The target is an AsnC/Lrp ligand binding domain-containing transcription regulator from Candidatus Woykebacteria, possibly a single domain of the full protein. The starting binder is a 122-residue nanobody, numbered sequentially along its chain. All structures and effects on binding reported here come from computation, not experiment.

Target sequence: MVKAIVLIDCRVGKPTAVSSALRELMGHPKGNSSARVLAADSVTGPFDVIAAIESDTLDKIGQFVTDVIQNVDGVLRTETCLCLAA

Starting design: QVQLQESGGGLVQAGGSLRLSCAASGTIDRVASMGWYRQAPGKERELVASITLSRIIFYADSVKGRFTISRDNAKNTVYLQMNSLKPEDTAVYYCAVSVENPYEPGVFSEYWGQGTQVTVSS

Predicted complex (target, then binder):
Amino acid sequence: MVKAIVLIDCRVGKPTAVSSALRELMGHPKGNSSARVLAADSVTGPFDVIAAIESDTLDKIGQFVTDVIQNVDGVLRTETCLCLAA
Amino acid sequence: QVQLQESGGGLVQAGGSLRLSCAASGTIDRVASMGWYRQAPGKERELVASITLSRIIFYADSVKGRFTISRDNAKNTVYLQMNSLKPEDTAVYYCAVSVENPYEPGVFSEYWGQGTQVTVSS
């Protein structure tokens, strides 16, 4: 399993809508999605939303960020941080 | 408890169209996602399409461009418009929904319909 933290920058007024949309995916990987959403929260600081995701491979993490997260209405840009082993 | 009522399956010739509907009822607060899965004889159940409350949509590659999913949030109903049907689309189609627990946010329960047969003849 590969886990990543995705830092999300949003248009003004959109962070709550973005985090809500991503939280809708937390139930389990329902679609033909490449990753599972573990958490999504609106935050203070230099980014607006932080999401935790996991998948089988690094390629699937990248596919999910590109095809799903970056296409959510209100997302401006993302930065993906791979989690290191504890 | 959630009940799912599926409709719209049947027999159709290749190239034809069908529209599936699935209405969720019962003690429902928030239906986070709704979708359609299918299972052909001897094969594993596979996702066909799904749609979230905020309308994030997923399609299987084999149906993209031919099938369209939509939902009516007021009626908790999901639709699948299936165009340009092929014999390979023959399967039992199942509606599935994911419902967030109103007393434990972040906890989801999954519910499945009984399935509806779609048969596409050559």
């Amino acid at each position: 399993m590969v886990k990543a933290i995705v830092l999300i920058d949003c248009r003004v007024g959109k962070p709550t809508a973005v985090s809500s949309a991503l939280r809708e995916l937390m139930g389990h990987p329902k679609g033909n999605s490449s990753a599972r959403v573990l958490a999504a929260d609106s935050v203070t600081g230099p980014f607006d939303v932080i999401a935790a995701i996991e998948s089988d491979t690094l390629d699937k993490i990248g596919q999910f960020v590109t095809d799903v997260i970056q296409n959510v209405d209100g997302v401006l840009r993302t930065e993906t941080c791979l989690c290191l082993a504890a | 408890q959630v009940q799912l009522q599926e409709s719209g399956g049947g027999l159709v010739q290749a190239g034809g169209s069908l529209r599936l509907s699935c209405a969720a009822s019962g003690t429902i607060d928030r239906v986070a996602s709704m979708g359609w899965y299918r299972q052909a004889p001897g094969k594993e159940r596979e996702l066909v399409a799904s749609i979230t409350l905020s309308r994030i949509i997923f399609y299987a590659d084999s149906v993209k461009g031919r099938f369209t999913i939509s939902r009516d949030n007021a009626k908790n109903t999901v639709y699948l418009q299936m165009n340009s049907l092929k014999p390979e689309d023959t399967a039992v189609y199942y509606c599935a929904v994911s419902v967030e627990n109103p007393y434990e946010p972040g906890v989801f329960s999954e519910y499945w319909g009984q399935g509806t047969q779609v048969t596409v003849s050559s």

The nanobody sits against a target helix and the loop that follows it. In CDR1, Arg30 forms a salt bridge with target Glu24, while Thr52, Leu53 and Ser54 in CDR2 hydrogen-bond to the same glutamate. Binder Ile56 and Phe58 cover target Leu25, and Phe108 in CDR3 rests on target Met26 and Gly27. Mutations are in the binder, and each variant is compared with the incumbent, the best design so far.

## Variant 1

This variant combines p.Leu53His, p.Phe58Asn and p.Ala96Glu. Leu53 touches target Glu24, Phe58 covers target Leu25, Asn32, Ser33 and Val68, and Ala96 has no steady contact. If these mutations are adopted, the incumbent is predicted to remain the better binder. Asn58 hydrogen-bonds to target Ser34 and Glu96 meets target Pro29, but this may not repay the nonpolar contact lost at positions 53 and 58.

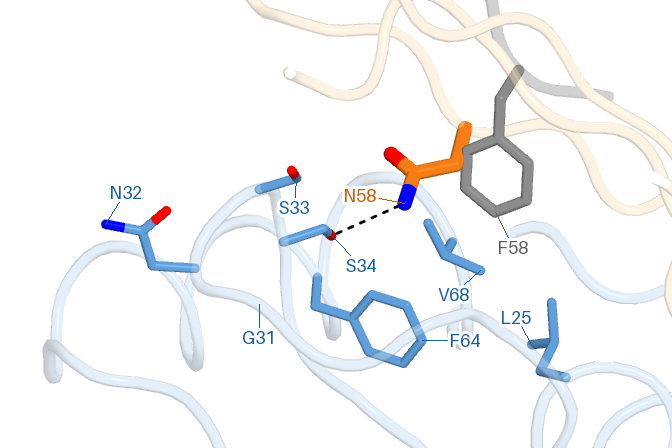
The p.Phe58Asn site near target Leu25, Ser34 and Val68, with the old side chain gray, the new one orange and target residues blue. In every panel, a dashed line is a polar contact in that particular model; the description keeps to bonds found in a majority of the models.

## Variant 2

The mutations p.Ala32Asn, p.Thr52Asn and p.Phe58Thr replace residues lying against target Glu24 (Ala32, Thr52) and Leu25 (Thr52, Phe58). The binder is now predicted to bind far less readily. No reliable pose emerges, so the individual effects are unknown.

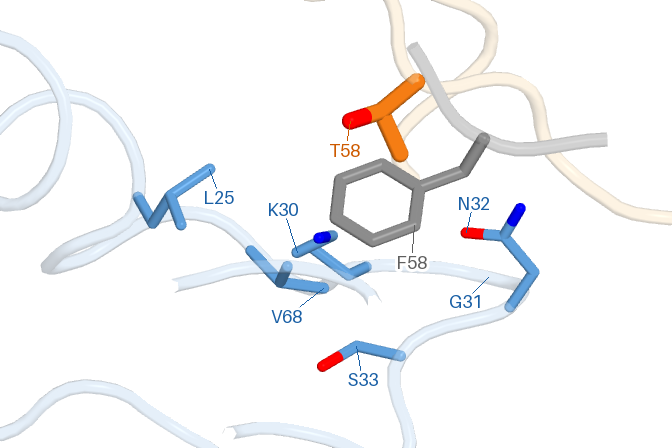
The p.Phe58Thr site with target Leu25, Asn32 and Val68.

## Variant 3

Here p.Ser33Asn alters a CDR1 residue without steady contact, and p.Ser54Val replaces a serine that touches target Ala21 and hydrogen-bonds to target Glu24. This binder is predicted to underperform the incumbent by a wide margin. Its placement is uncertain, although losing the hydroxyl at position 54 is a plausible cause.

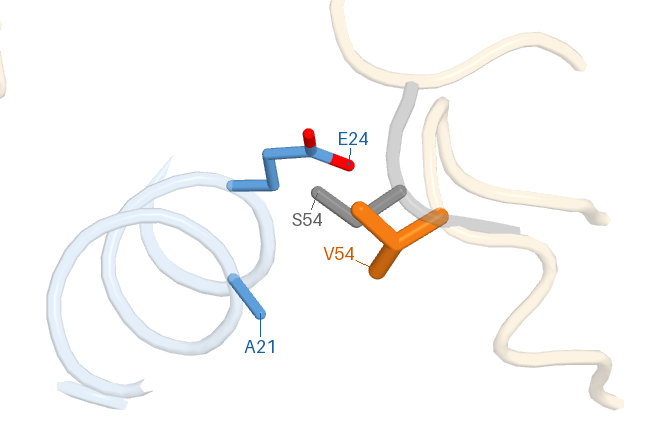
The p.Ser54Val site with target Ala21 and Glu24.

## Variant 4

The pair p.Ser33Val and p.Ser109Thr changes CDR1 and CDR3 serines that lack steady target contact. With both in place, the incumbent is predicted to be outperformed, and they are carried forward. Val33 packs against target Gly27 and His28, while Thr109 stays unengaged. The added nonpolar surface is the likelier explanation, though neither mutation is tested alone.

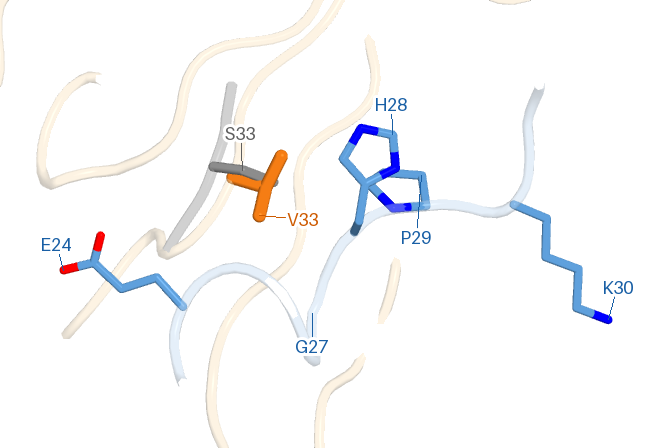
The p.Ser33Val site with target Gly27, His28 and Pro29.

## Variant 5

In this variant, p.Ser54Gly removes a side chain contacting target Ala21 and Glu24, and p.Gly106Asp adds one where CDR3 grazes target Arg23 and Met26. Predicted binding falls sharply. Asp106 reaches target Met26, but Gly54 retains only the backbone hydrogen bond to target Glu24, again suggesting that the serine hydroxyl matters.

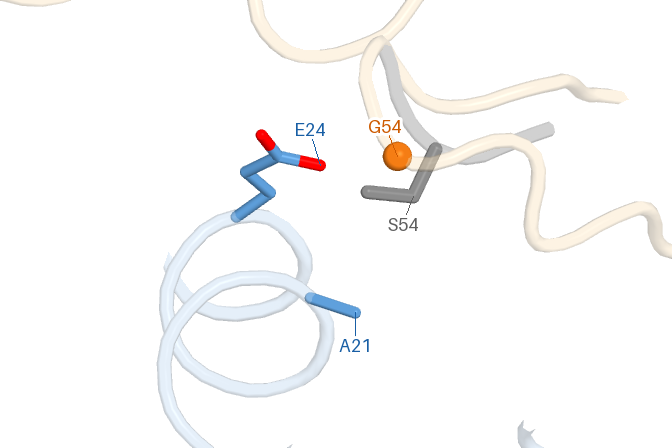
The p.Ser54Gly site with target Ala21 and Glu24.

## Variant 6

CDR1 receives p.Arg30Tyr, p.Ala32Pro and p.Val33Ser. Arg30 and Ala32 contact target Glu24, and Val33 contacts target Gly27 and His28. The resulting binder is expected to fall far short of the incumbent. Pro32 still touches target Glu24, but neutral Tyr30 cannot form the salt bridge and Ser33 loses target Gly27. Both losses probably contribute.

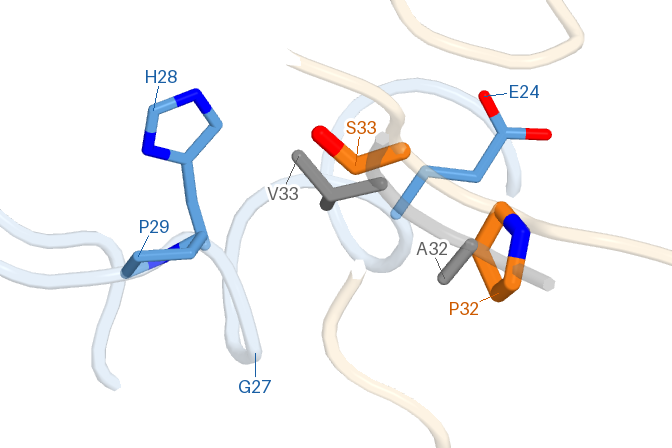
The p.Val33Ser and p.Ala32Pro sites with target Glu24, Gly27 and His28.

## Variant 7

The mutation p.Ala32Leu enlarges a residue beside target Glu24, and p.Ala96Asn changes one without steady contact. If they go ahead, the incumbent is predicted to be much the better binder. Leu32 only brushes target Glu24, Asn96 gains nothing, and the Arg30 salt bridge disappears. Leucine may be too bulky to let CDR1 settle.

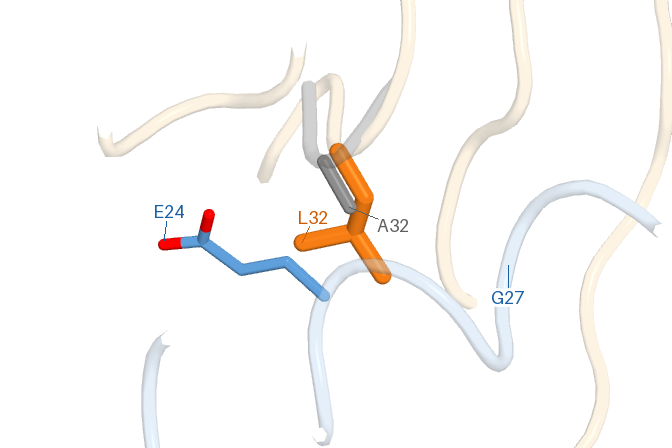
The p.Ala32Leu site with target Glu24 and Gly27.

## Variant 8

Alone, p.Gly106Asn replaces the glycine that skims target Arg23 and Met26. The binder is predicted to bind about as before, and the mutation is not retained. Asn106 rests on target Met26, a peripheral contact that apparently adds little.

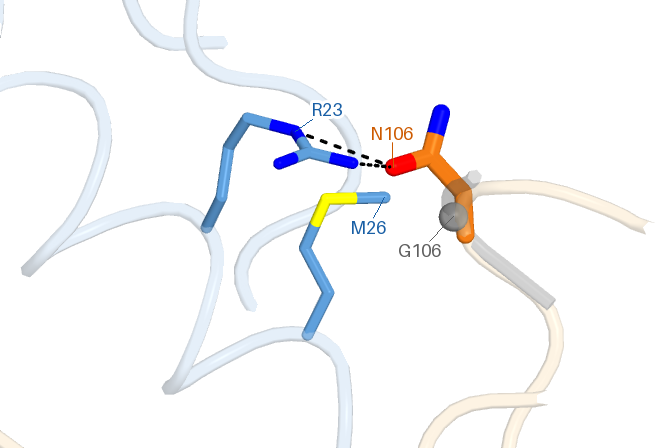
The p.Gly106Asn site with target Arg23 and Met26.

## Variant 9

This variant carries p.Phe58Leu, p.Phe108Leu and p.Glu110Gly. Phe58 covers target Leu25, His28 and Val68, Phe108 covers target Met26 and Gly27, and Glu110 touches target Pro29. It is predicted to underperform the incumbent severely. The smaller residues lose target Leu25, Met26 and Pro29, respectively, and the Arg30 salt bridge breaks, suggesting a broadly loosened interface.

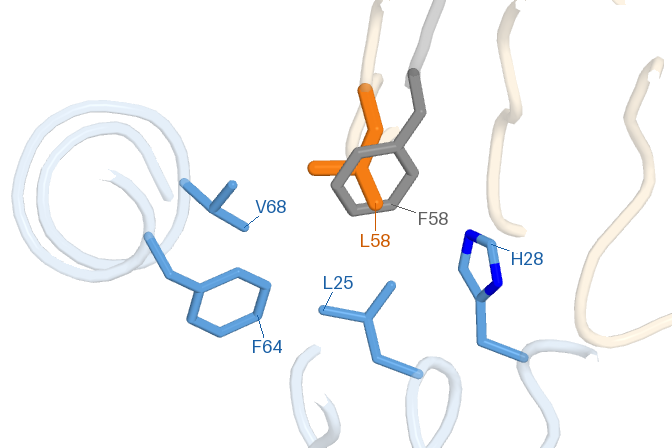
The p.Phe58Leu site with target Leu25, His28 and Val68.

## Variant 10

The mutation p.Asn101Asp puts a negative charge on a CDR3 residue without steady target contact. If it is made, the incumbent is expected to be roughly matched, so it is set aside. Asp101 also stays clear of the target, which probably explains the tolerance.

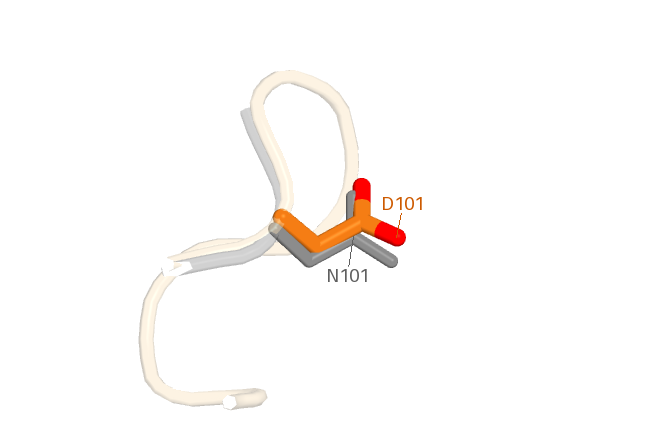
The p.Asn101Asp site, with no target residue close enough to draw.

## Variant 11

Here p.Ser50Arg and p.Ser98Gln lengthen serines that hydrogen-bond to target His28 and the backbone of target Gly27, respectively. The modelled binder now binds far less readily. Both hydrogen bonds vanish, Arg50 makes only glancing contacts, and binder Val33 loses its packing. Long side chains likely hold the surfaces apart.

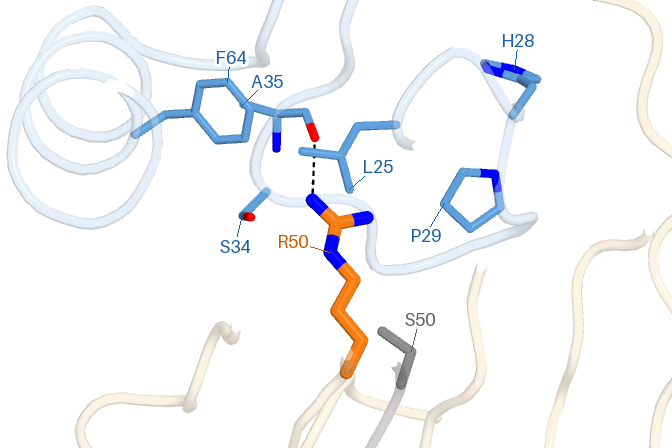
The p.Ser50Arg site with target Leu25, His28 and Pro29.

## Variant 12

The single mutation p.Ser50Asn changes the same CDR2 partner of target His28. This binder is predicted to underperform the incumbent. Asn50 hydrogen-bonds to target Asn32 instead, suggesting that a short hydroxyl against the histidine fits better than an amide bonding elsewhere.

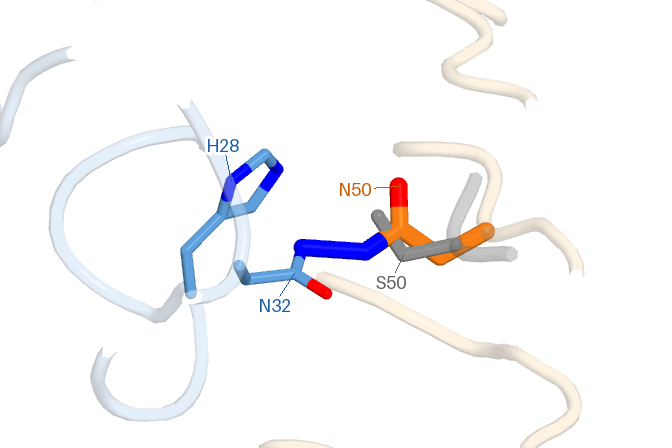
The p.Ser50Asn site with target His28 and Asn32.

## Variant 13

The mutation p.Glu110Arg reverses the charge of a CDR3 residue lying against target Pro29. If it goes ahead, the incumbent is predicted to be outperformed, so it is adopted. Arg110 touches the same proline and no salt bridge appears, leaving the gain unexplained by contacts.

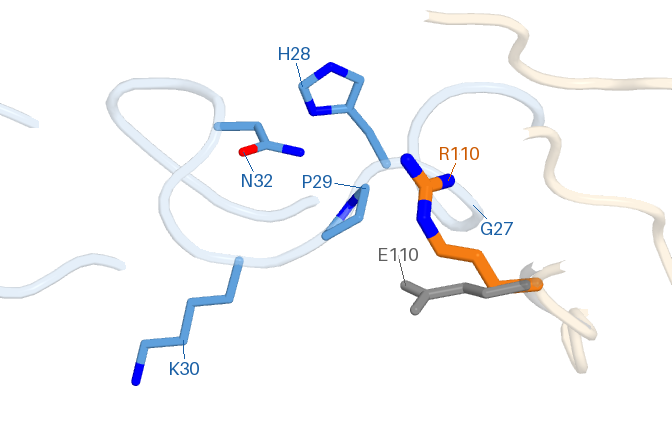
The p.Glu110Arg site with target His28, Pro29 and Lys30.

## Variant 14

This variant combines p.Val31Ile, p.Leu53Asn and p.Arg110Glu. Val31 has no steady contact, Leu53 touches target Glu24, and Arg110 touches target Pro29. The binder is now predicted to bind less readily. Asn53 hydrogen-bonds to target Glu24, but Glu110 hardly reaches the proline and framework Tyr37 loses target Asn32. A weaker hold on the loop may outweigh the new bond.

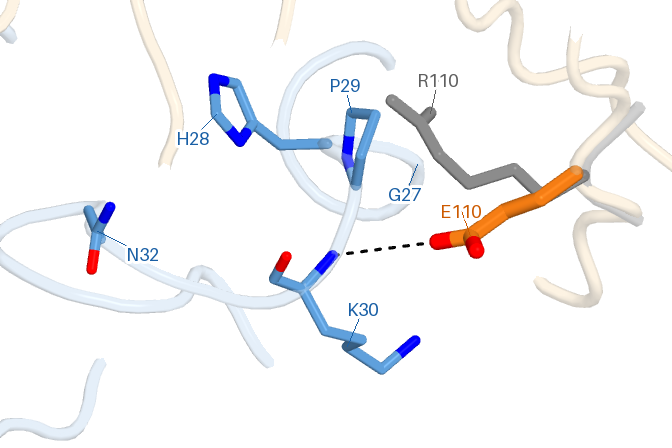
The p.Arg110Glu site with target Pro29, Lys30 and Asn32.

## Variant 15

On its own, p.Phe58Ile replaces the ring covering target Leu25, His28, Ser33 and Val68. This binder is computed to underperform the incumbent. Ile58 keeps only target Val68, and although binder Ile56 gains target Val72, that seems insufficient compensation in this background.

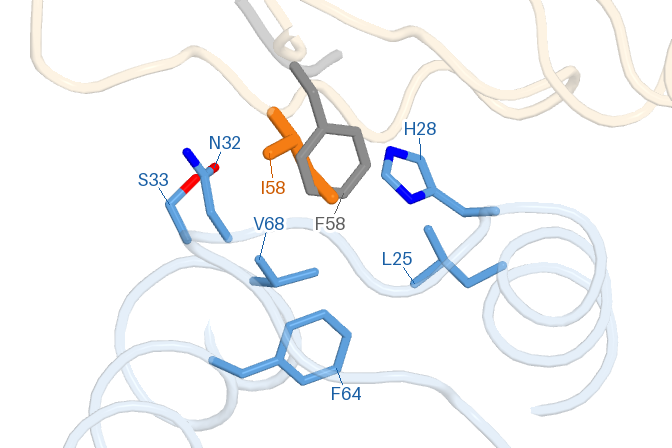
The p.Phe58Ile site with target Leu25, His28 and Val68.

## Variant 16

Here p.Leu53Asn, beside target Glu24, accompanies p.Phe58Ile, over target Leu25 and Val68. If both are made, the incumbent is expected to stay ahead. Asn53 hydrogen-bonds to target Glu24 and binder Lys64 pairs with target Asp67. However, Ile58 again covers less and the Arg30 salt bridge is lost, probably offsetting those gains.

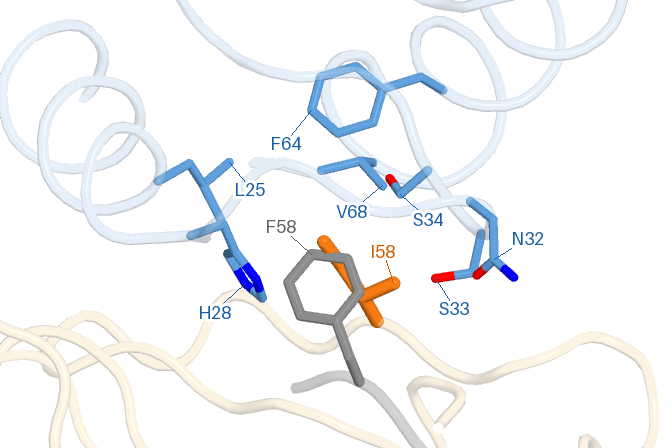
The p.Phe58Ile site with target Leu25, Asn32 and Val68.

## Variant 17

The mutation p.Ile56Tyr replaces a CDR2 residue nestled against target Ala21 and Leu25. Predicted binding drops steeply. The model finds no dependable pose, so it is only an inference that the large, polar-tipped ring fits this hydrophobic patch poorly.

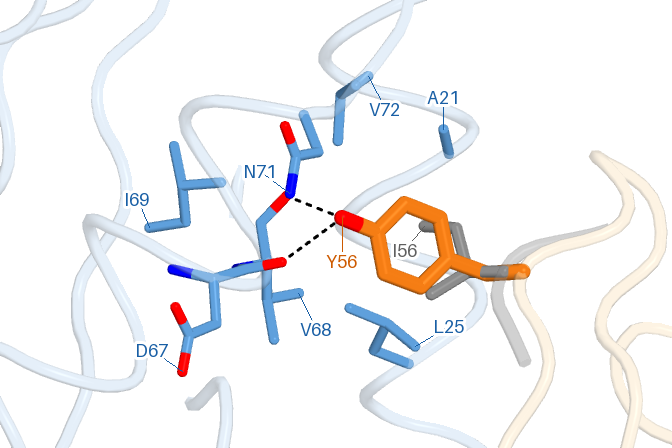
The p.Ile56Tyr site with target Ala21, Leu25, Val68 and Val72.

## Variant 18

This variant unites p.Phe58Ile, p.Gly106Asn and p.Arg110Glu. Phe58 covers target Leu25, His28, Ser33 and Val68, Gly106 grazes target Met26, and Arg110 touches target Pro29. It is predicted to outperform the incumbent, and all three mutations are kept. Ile58 contacts target Val68, Asn106 meets target Met26, and Glu110 hydrogen-bonds to the backbone of target Lys30. Binder Val33 and Tyr37 now engage target Pro29.

The sequence differs from variant 8 only at position 58, so isoleucine appears helpful alongside Asn106 and Glu110, despite its cost in variant 15. The combination may let the target loop seat differently.

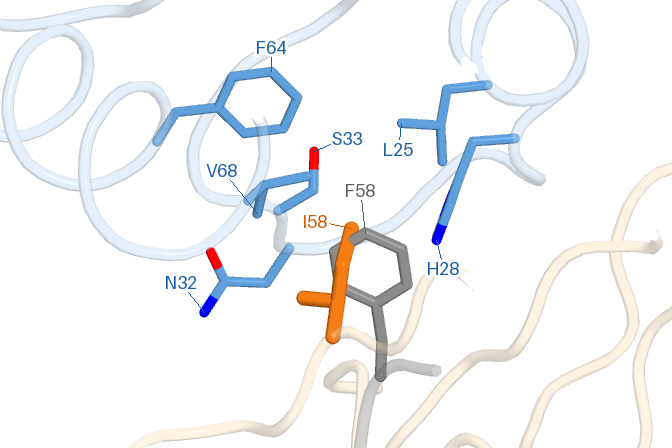
The p.Phe58Ile site with target Leu25, His28, Phe64 and Val68.

## Variant 19

The mutations p.Ala32Thr and p.Phe108Ser replace residues contacting target Glu24 (Ala32) and target Met26 and Gly27 (Phe108). If they are adopted, the incumbent is predicted to remain the better binder. Both new residues make only marginal contact, and Asn106 also leaves target Met26. Uncovering that methionine is a likely cost, as is binder Asp61 approaching the like-charged target Asp67.

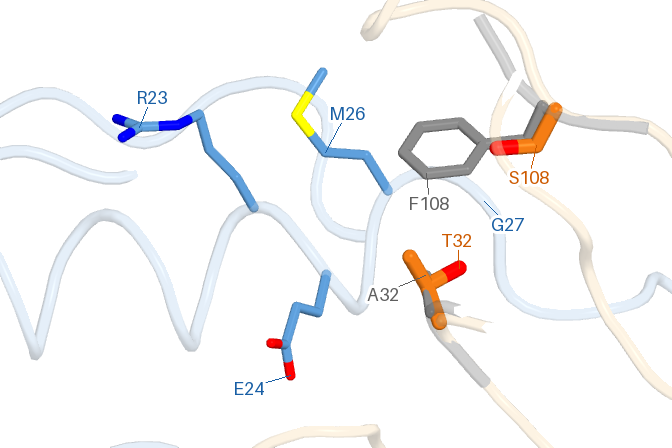
The p.Phe108Ser and p.Ala32Thr sites with target Glu24, Met26 and Gly27.

## Final design and target preferences

Variant 18 is the best overall, with a confidently modelled interface and predicted binding far better than the start. Its net changes are p.Ser33Val, p.Phe58Ile, p.Gly106Asn and p.Ser109Thr.

Final design: QVQLQESGGGLVQAGGSLRLSCAASGTIDRVAVMGWYRQAPGKERELVASITLSRIIIYADSVKGRFTISRDNAKNTVYLQMNSLKPEDTAVYYCAVSVENPYEPNVFTEYWGQGTQVTVSS

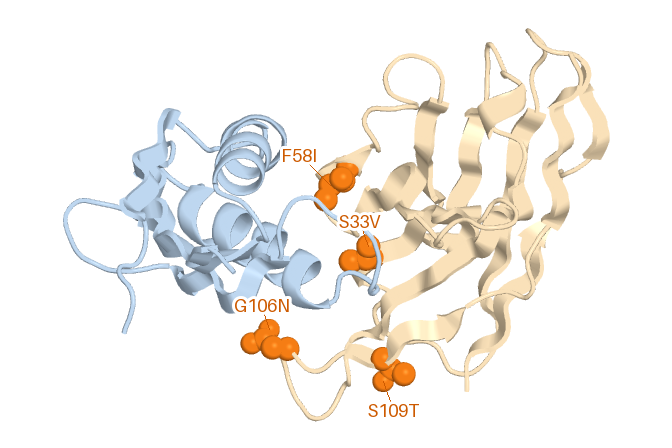
The final complex, with the target pale blue, the binder pale orange and side chains that differ from the start as orange spheres.

The predictions favor surrounding target Glu24 with a positive charge at binder position 30, hydroxyls at 52 and 54, and a small residue at 32. On the target's hydrophobic surfaces, they favor aliphatic Ile56 against Ala21, Leu25 and Val72, and aromatic Phe108 over Met26. Binder position 58 suits a hydrophobic residue beside target Val68, with the choice of phenylalanine or isoleucine depending on CDR3.

Along the target's Gly27 to Lys30 stretch, the predictions favor compact Val33, short hydrogen-bonding serines at 50 and 98, and framework Tyr37. The preferred charge at binder position 110 depends on context. They disfavor tyrosine at 56 and longer residues at 50. Enlarging Ala32, removing the Ser54 hydroxyl or shrinking Phe108 also looks best avoided, although that evidence comes only from combined mutations.